Q: Which surface of the target does the binder cover?

A: A patch of helix and neighboring loops on a phosphotyrosine protein phosphatase I domain-containing protein from Paenibacillaceae. All structures and binding effects discussed here are predicted, not measured.

Q: The target sequence is: MSKERALQVYFLCGQNRCRSQMAEAFAKHYGDPGIIVDSAGLDPSPLHFLTVEAMKEIGIDVSVQTSKRIDMKVFLSATVIVKLCEDIQEKCPIVPFGIRNEQWNIQDPLAQEVPSIQDVRKARDEIKHKVIHLLQQYQAYNSPT

The starting minibinder, 63 residues long, is: MTEKEYLRLLRRGMTDEEEEYYKYKYAYETMIEAGYSVDGEYVEEIKRYLEEAERKLEEARRQ

Co-folded model of the target and the binder:
């Protein structure tokens, strides 16, 4: 029999500065205390200030989170790998047998030359619902109150 | 190592050292068979973890 392991979720996007950071924060906030959550990017850029502002509006402080490249030890230890954007599909490492692979394809809220907080809020709210749904699928949702 | 071989080991049960070693070995061989460059960033990273896991497994088997 295989060992029972904690749910380990790895959120991936291109730059790890907005979408995957918000997903990481929501999973940490709403998930059971024992789950393992991380995020990474193919070509990381610093955490975007609109990410911090949009999450602050709903009481979640992400200012301590960092942007980083994919770590293959974390990748291969994951229960599920979640790809938040479509454009990383070709460049992301192959997901081996035994690891679930999900593709969410959230629109890049920072795609415009001058990004708007409204676009980030839209992505934030969409990602929140998808993260909660994911946690429920793994029976790892820690409902507040 | 093939998927069938890996599944057989999982059903039999593995020590922690065996599980780490075979996980990295399977991932490494899968990427090489898929055409990844042997000097590519991801393959080199996995190879470093595989070599370390191999040393740990050898040490565990000698005790």
């Amino acid at each position: 029999m295989s060992k029972e392991r904690a749910l380990q979720v790895y959120f991936l996007c291109g730059q790890n500065r907005c979408r995957s950071q918000m997903a990481e924060a929501f999973a940490k906030h709403y998930g059971d205390p024992g789950i393992i959550v991380d995020s990474a990017g193919l070509d990381p850029s610093p955490l975007h200030f609109l990410t911090v502002e949009a999450m602050k509006e709903i009481g979640i402080d992400v200012s301590v989170q960092t942007s980083k490249r994919i770590d293959m030890k974390v990748f291969l230890s994951a229960t599920v790998i979640v790809k938040l954007c479509e454009d990383i599909q070709e460049k992301c490492p192959i997901v081996p047998f035994g690891i679930r692979n999900e593709q969410w394809n959230i629109q890049d809220p920072l795609a415009q030359e001058v990004p708007s907080i409204q676009d980030v809020r839209k992505a934030r709210d969409e990602i929140k619902h998808k993260v909660i749904h994911l946690l429920q699928q793994y029976q790892a949702y820690n409902s507040p109150t | 190592m093939t998927e069938k071989e890996y599944l057989r080991l999982l059903r039999r049960g593995m020590t922690d050292e065996e599980e780490e070693y075979y996980k990295y070995k399977y991932a490494y061989e899968t990427m090489i068979e898929a055409g990844y460059s042997v000097d590519g960033e991801y393959v080199e990273e996995i190879k470093r973890y595989l070599e370390e896991a191999e040393r740990k497994l050898e040490e565990a088997r000698r005790q």

What does Y42F do in the binder's third helix?

A: Predicted binding is improved, making this the current lead. The start has no reliable placement, whereas F42 nestles against target L42, I70, M72 and P93. This nonpolar patch probably prefers a ring without a hydroxyl to bury.

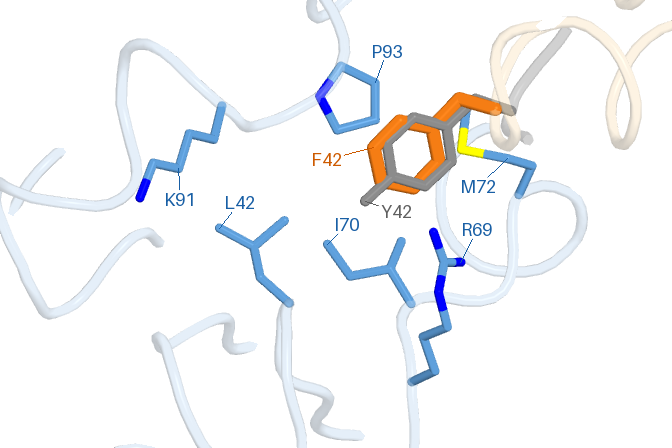
Y42F near target L42, I70, M72 and P93, with the old side chain gray, the new orange and target residues blue. The close-ups each come from a single predicted structure, whose polar contacts are dashed; the text goes by what most predictions agree on, which may be fewer bonds.

Q: What about E19N/Y24V/E45Y?

A: It is computed to be unfavorable, and the lead stays. Binder E19 has no lasting contact, but Y24 lies against target K73 and L76, and E45 hydrogen-bonds to the target's M72 backbone. The candidate cannot be placed reliably, perhaps because those interactions are disturbed.

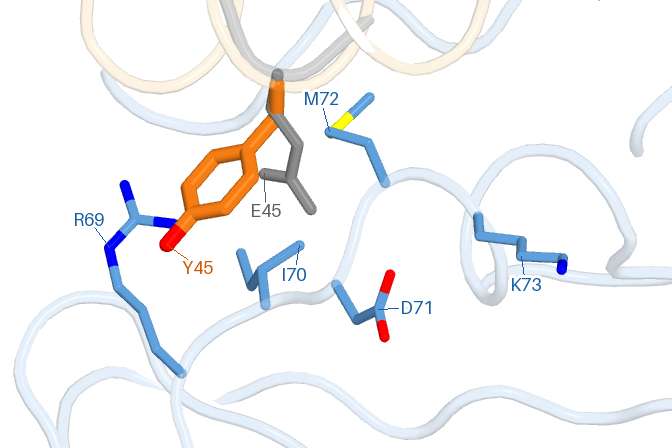
E45Y overlaid on the earlier pose, near target D71, M72 and K73.

Q: And E3D/F42E/Y49N?

A: Predicted binding is greatly reduced, with no dependable pose. In the lead, E3 touches target F97, and Y49 hydrogen-bonds to target D71. Putting a charge into the greasy site around binder F42 is a plausible cause, though not isolated.

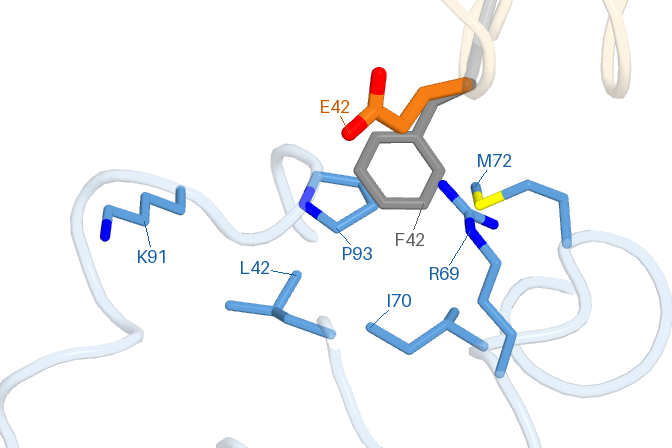
F42E overlaid on the earlier pose, among target L42, I70, M72 and P93.

Q: How does E3V/Y36M/E41D fare?

A: Predicted binding is essentially unchanged, so the lead stays. V3 still touches target F97, and D41 keeps the salt bridge to target R69. Loop residue M36 rests on target P93 and I94 without tyrosine's hydrogen bonds to the C92 and I94 backbone. New contacts with target M72 and P96 may compensate.

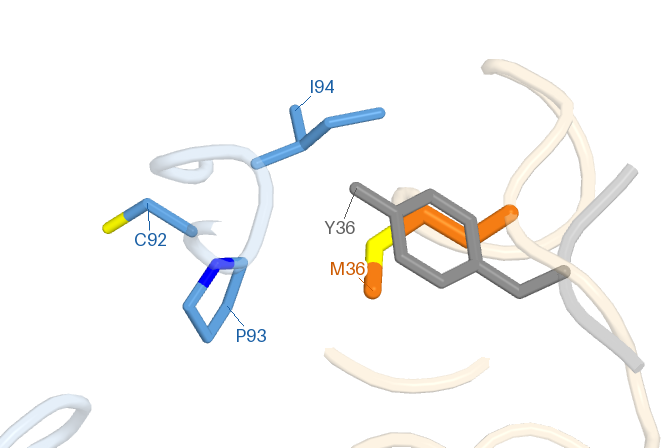
Y36M beside target C92, P93 and I94.

Q: What happens with L7R/Y26F/Y36Q?

A: This candidate is expected to be a stronger binder and becomes the current lead. R7 and F26 retain contact with target F97, Q36 gives up tyrosine's contacts, and binder M31 reaches target I94. These changes do not readily explain the gain.

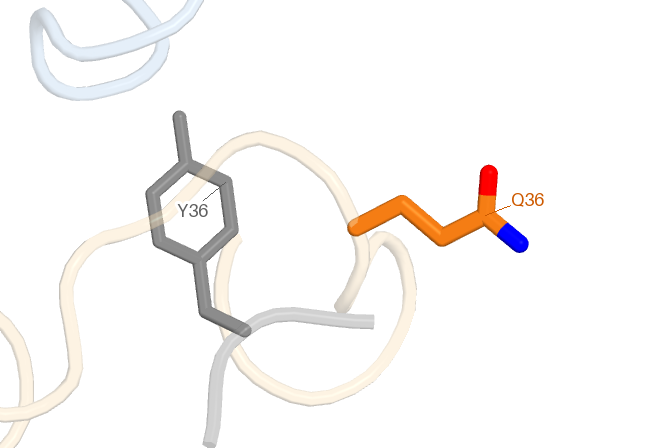
Y36Q with the old binder overlaid on the new pose and no target residue near enough to draw.

Q: And D16G/D39G/F42L?

A: The predicted effect is strongly negative, and the placement becomes uncertain. G16 cannot form aspartate's salt bridge to target K3, while binder D39 has no stable contact to lose. Leucine may fill the phenylalanine's site poorly, and the glycines may loosen the fold.

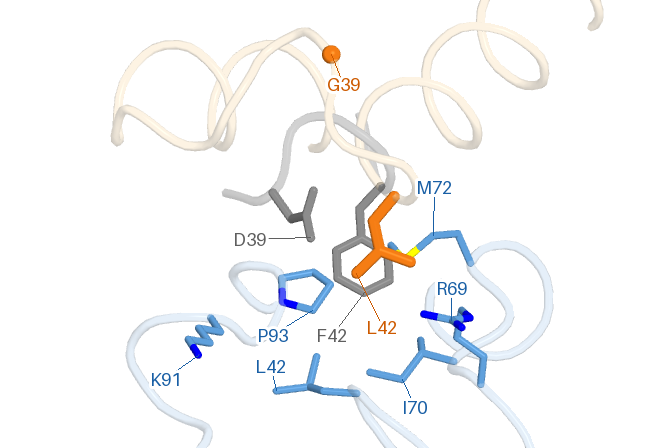
F42L and D39G, with target L42, I70, M72 and P93.

Q: What does L10K/D16E/Y49E do?

A: Predicted binding is reduced. K10 loses a marginal contact with target M1, and E16 lacks the salt bridge to target K3. E49 still touches target K73 but drops the hydrogen bond to D71, whose negative charge may repel it.

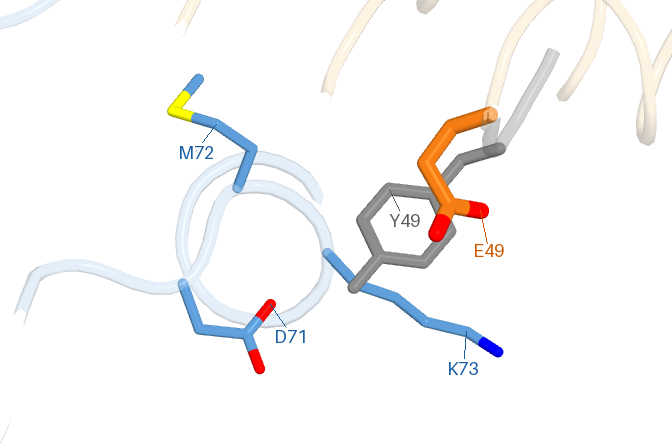
Y49E beside target D71, M72 and K73.

Q: What about M31Y, in the second helix?

A: It is computed to be unfavorable. Tyrosine keeps methionine's contacts with target P93 and I94, reaches M72 and hydrogen-bonds to the I94 backbone. Those added contacts leave the decline unexplained.

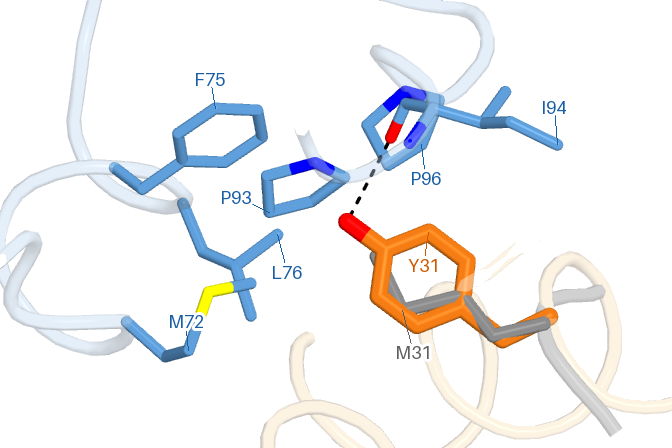
M31Y among target M72, P93 and I94.

Q: And M31Y/I46T?

A: The predicted effect is positive, and both replacements enter the current lead. Y31 makes the same contacts as when introduced alone, while T46 only grazes target M72 and L76, where isoleucine sits snugly. I46T thus helps when Y31 is present, perhaps by making room for the ring around target M72.

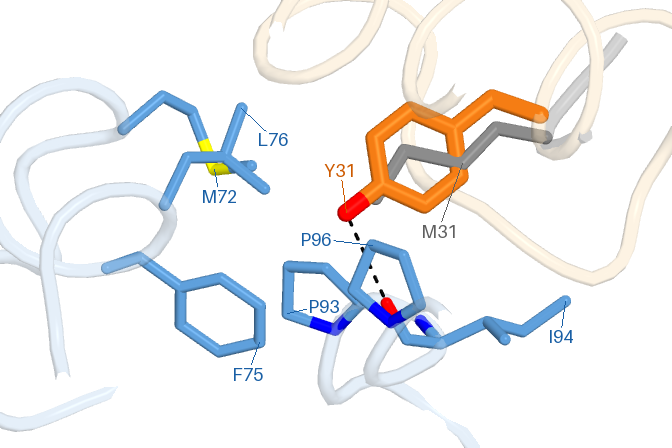
M31Y with target M72, L76, P93 and I94.

Q: How does Q36Y/D39E fare?

A: The predicted effect is about neutral, so neither is kept. Y36 meets target P93 and I94 and hydrogen-bonds to the latter's backbone. Binder positions 39 and 42 lose touch with target R69, possibly offsetting that.

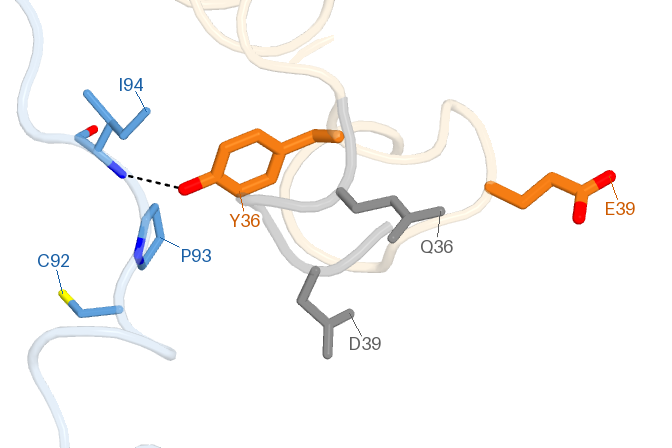
Q36Y and D39E with target C92, P93 and I94, the old binder overlaid on the new pose.

Q: What happens with E3R/E45G?

A: This is expected to be a much weaker binder. R3 still touches target F97, but G45 only brushes target M72 and loses the hydrogen bond to its backbone. Binder K23 also releases target L76 and S77. Glycine may both remove an anchor and destabilize the third helix.

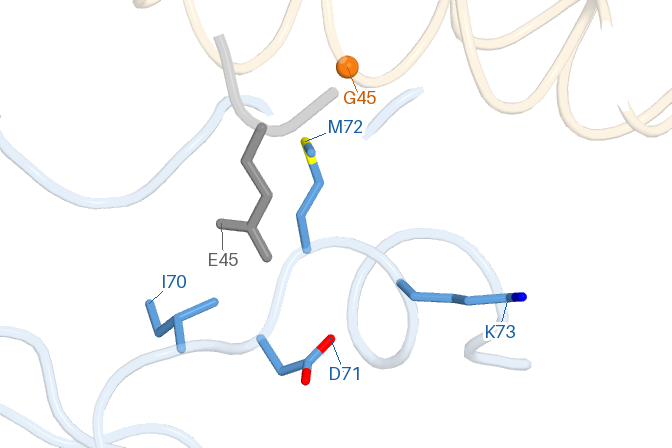
E45G near target D71, M72 and K73.

Q: And K23R/E33R/Q36Y?

A: It is computed to be favorable and becomes the current lead. R23 keeps lysine's hydrogen bond to target S77, although it leaves target L76 and nears the target's positively charged R5. Position 33 still has no lasting contact, and Y36 hydrogen-bonds to the target's I94 backbone. No single replacement can take the credit.

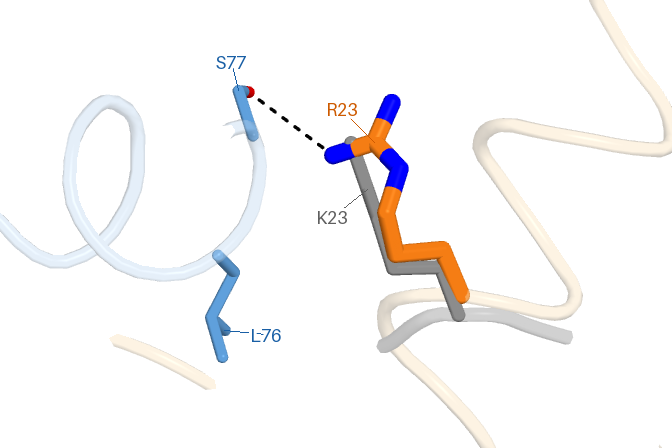
K23R beside target L76 and S77.

Q: What does E45V do?

A: Predicted binding is sharply reduced. Valine still touches target M72 but cannot hydrogen-bond to its backbone, and the binder's bonds to target S77 and D71 also vanish. Glutamate's bond apparently helps seat the binder, outweighing repulsion from target D71.

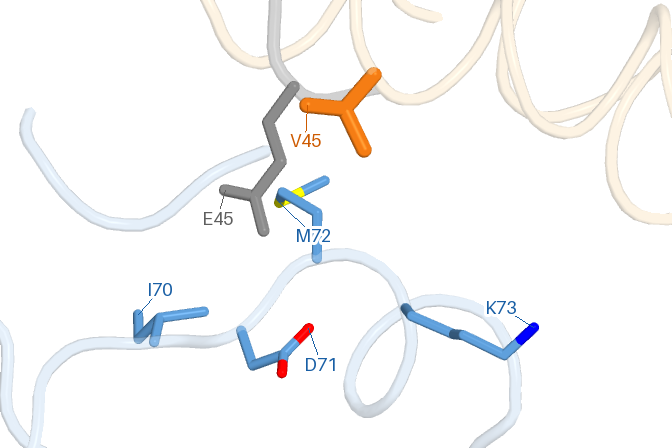
E45V near target D71, M72 and K73.

Q: What about R23V/F42L/Y49Q?

A: It is computed to be highly unfavorable, and the binder shifts position. V23 trades the bond to target S77 for contact with G98. Binder L42 loses target L42 and I70 while gaining L76, and Q49 loses the bond to target D71. Both candidates containing F42L suggest that the ring matters, but neither isolates it.

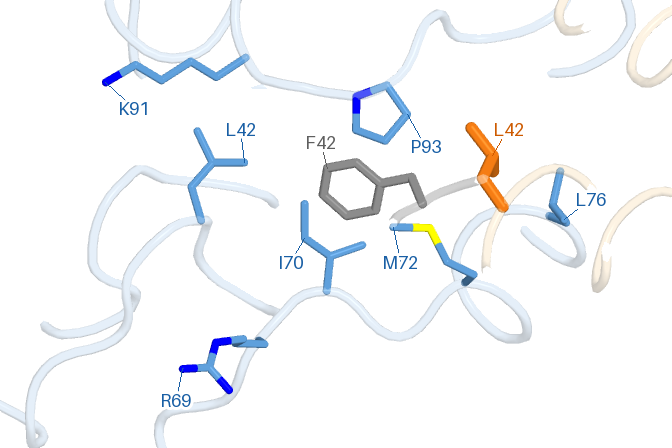
F42L among target L42, I70, M72, L76 and P93.

Q: How does R7A/G40N fare?

A: Predicted binding is improved, and this becomes the current lead. A7 touches target F97 as arginine does, and loop position 40 has no lasting contact either way. Binder R23 gains packing against target S77, while binder Y6 leaves target F97. The contacts offer no clear cause.

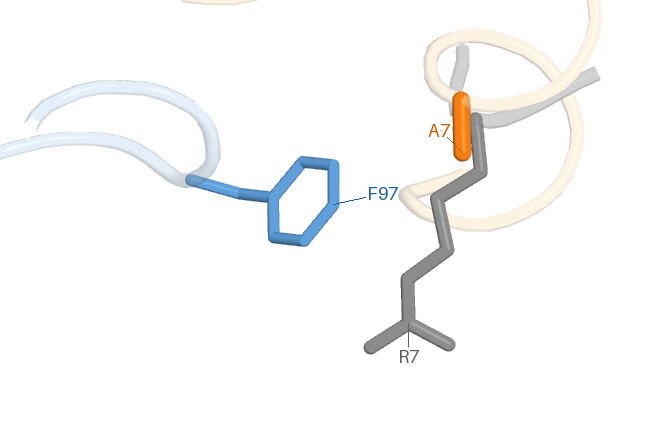
R7A beside target F97.

Q: And A27V/Y31F?

A: The predicted effect is strongly negative. F31 retains tyrosine's packing but lacks the hydroxyl that bonds to the target's I94 backbone. V27 adds target P96 to alanine's contact with L76, while binder Y24 loses target K73. The missing bond, crowding by valine, or both could be responsible.

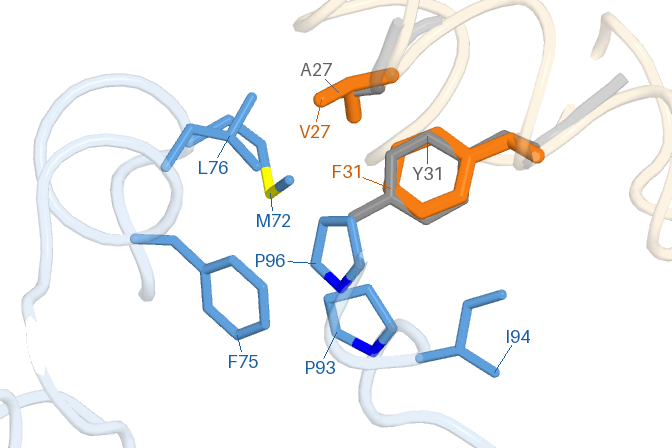
Y31F and A27V with target M72, L76, I94 and P96.

Q: Which design is best overall?

A: The candidate that adds R7A/G40N, which is expected to be a much stronger binder than the start and has a confidently modelled interface. Altogether it carries L7A/K23R/Y26F/M31Y/E33R/G40N/Y42F/I46T.

Its sequence is: MTEKEYARLLRRGMTDEEEEYYRYKFAYETYIRAGYSVDNEFVEETKRYLEEAERKLEEARRQ

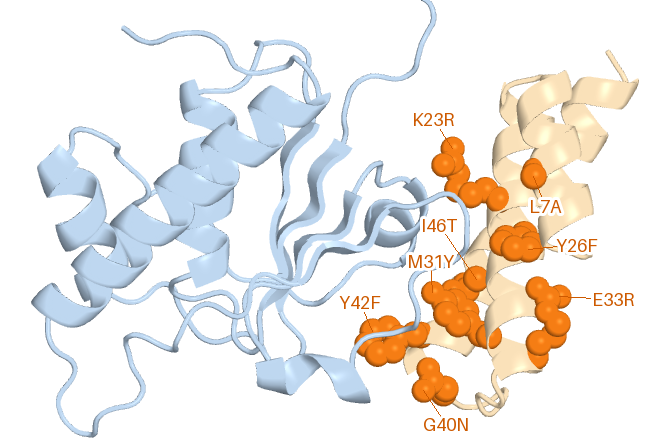
The final complex, with the target pale blue, the binder pale orange and side chains that differ from the start as orange spheres.

Q: What does this target want from a binder?

A: The predictions favor nonpolar packing secured by hydrogen bonds to the target's backbone. The clearest preferences are phenylalanine at binder position 42, against target L42, I70, M72 and P93, and glutamate at 45, bonding to target M72. Tyrosine at 31, bonding to target I94, is favored when paired with the smaller threonine at 46.

With less certainty, since the replacements come in groups, they favor binder Y49 beside target D71, and binder Y24 and a small A27 against target L76. Binder positions 3 and 7 touch target F97 with varied side chains. The predictions argue against valine at 45 and tyrosine at 42, and more tentatively against glycine or tyrosine at 45, leucine or glutamate at 42, and removing the hydroxyl at 31.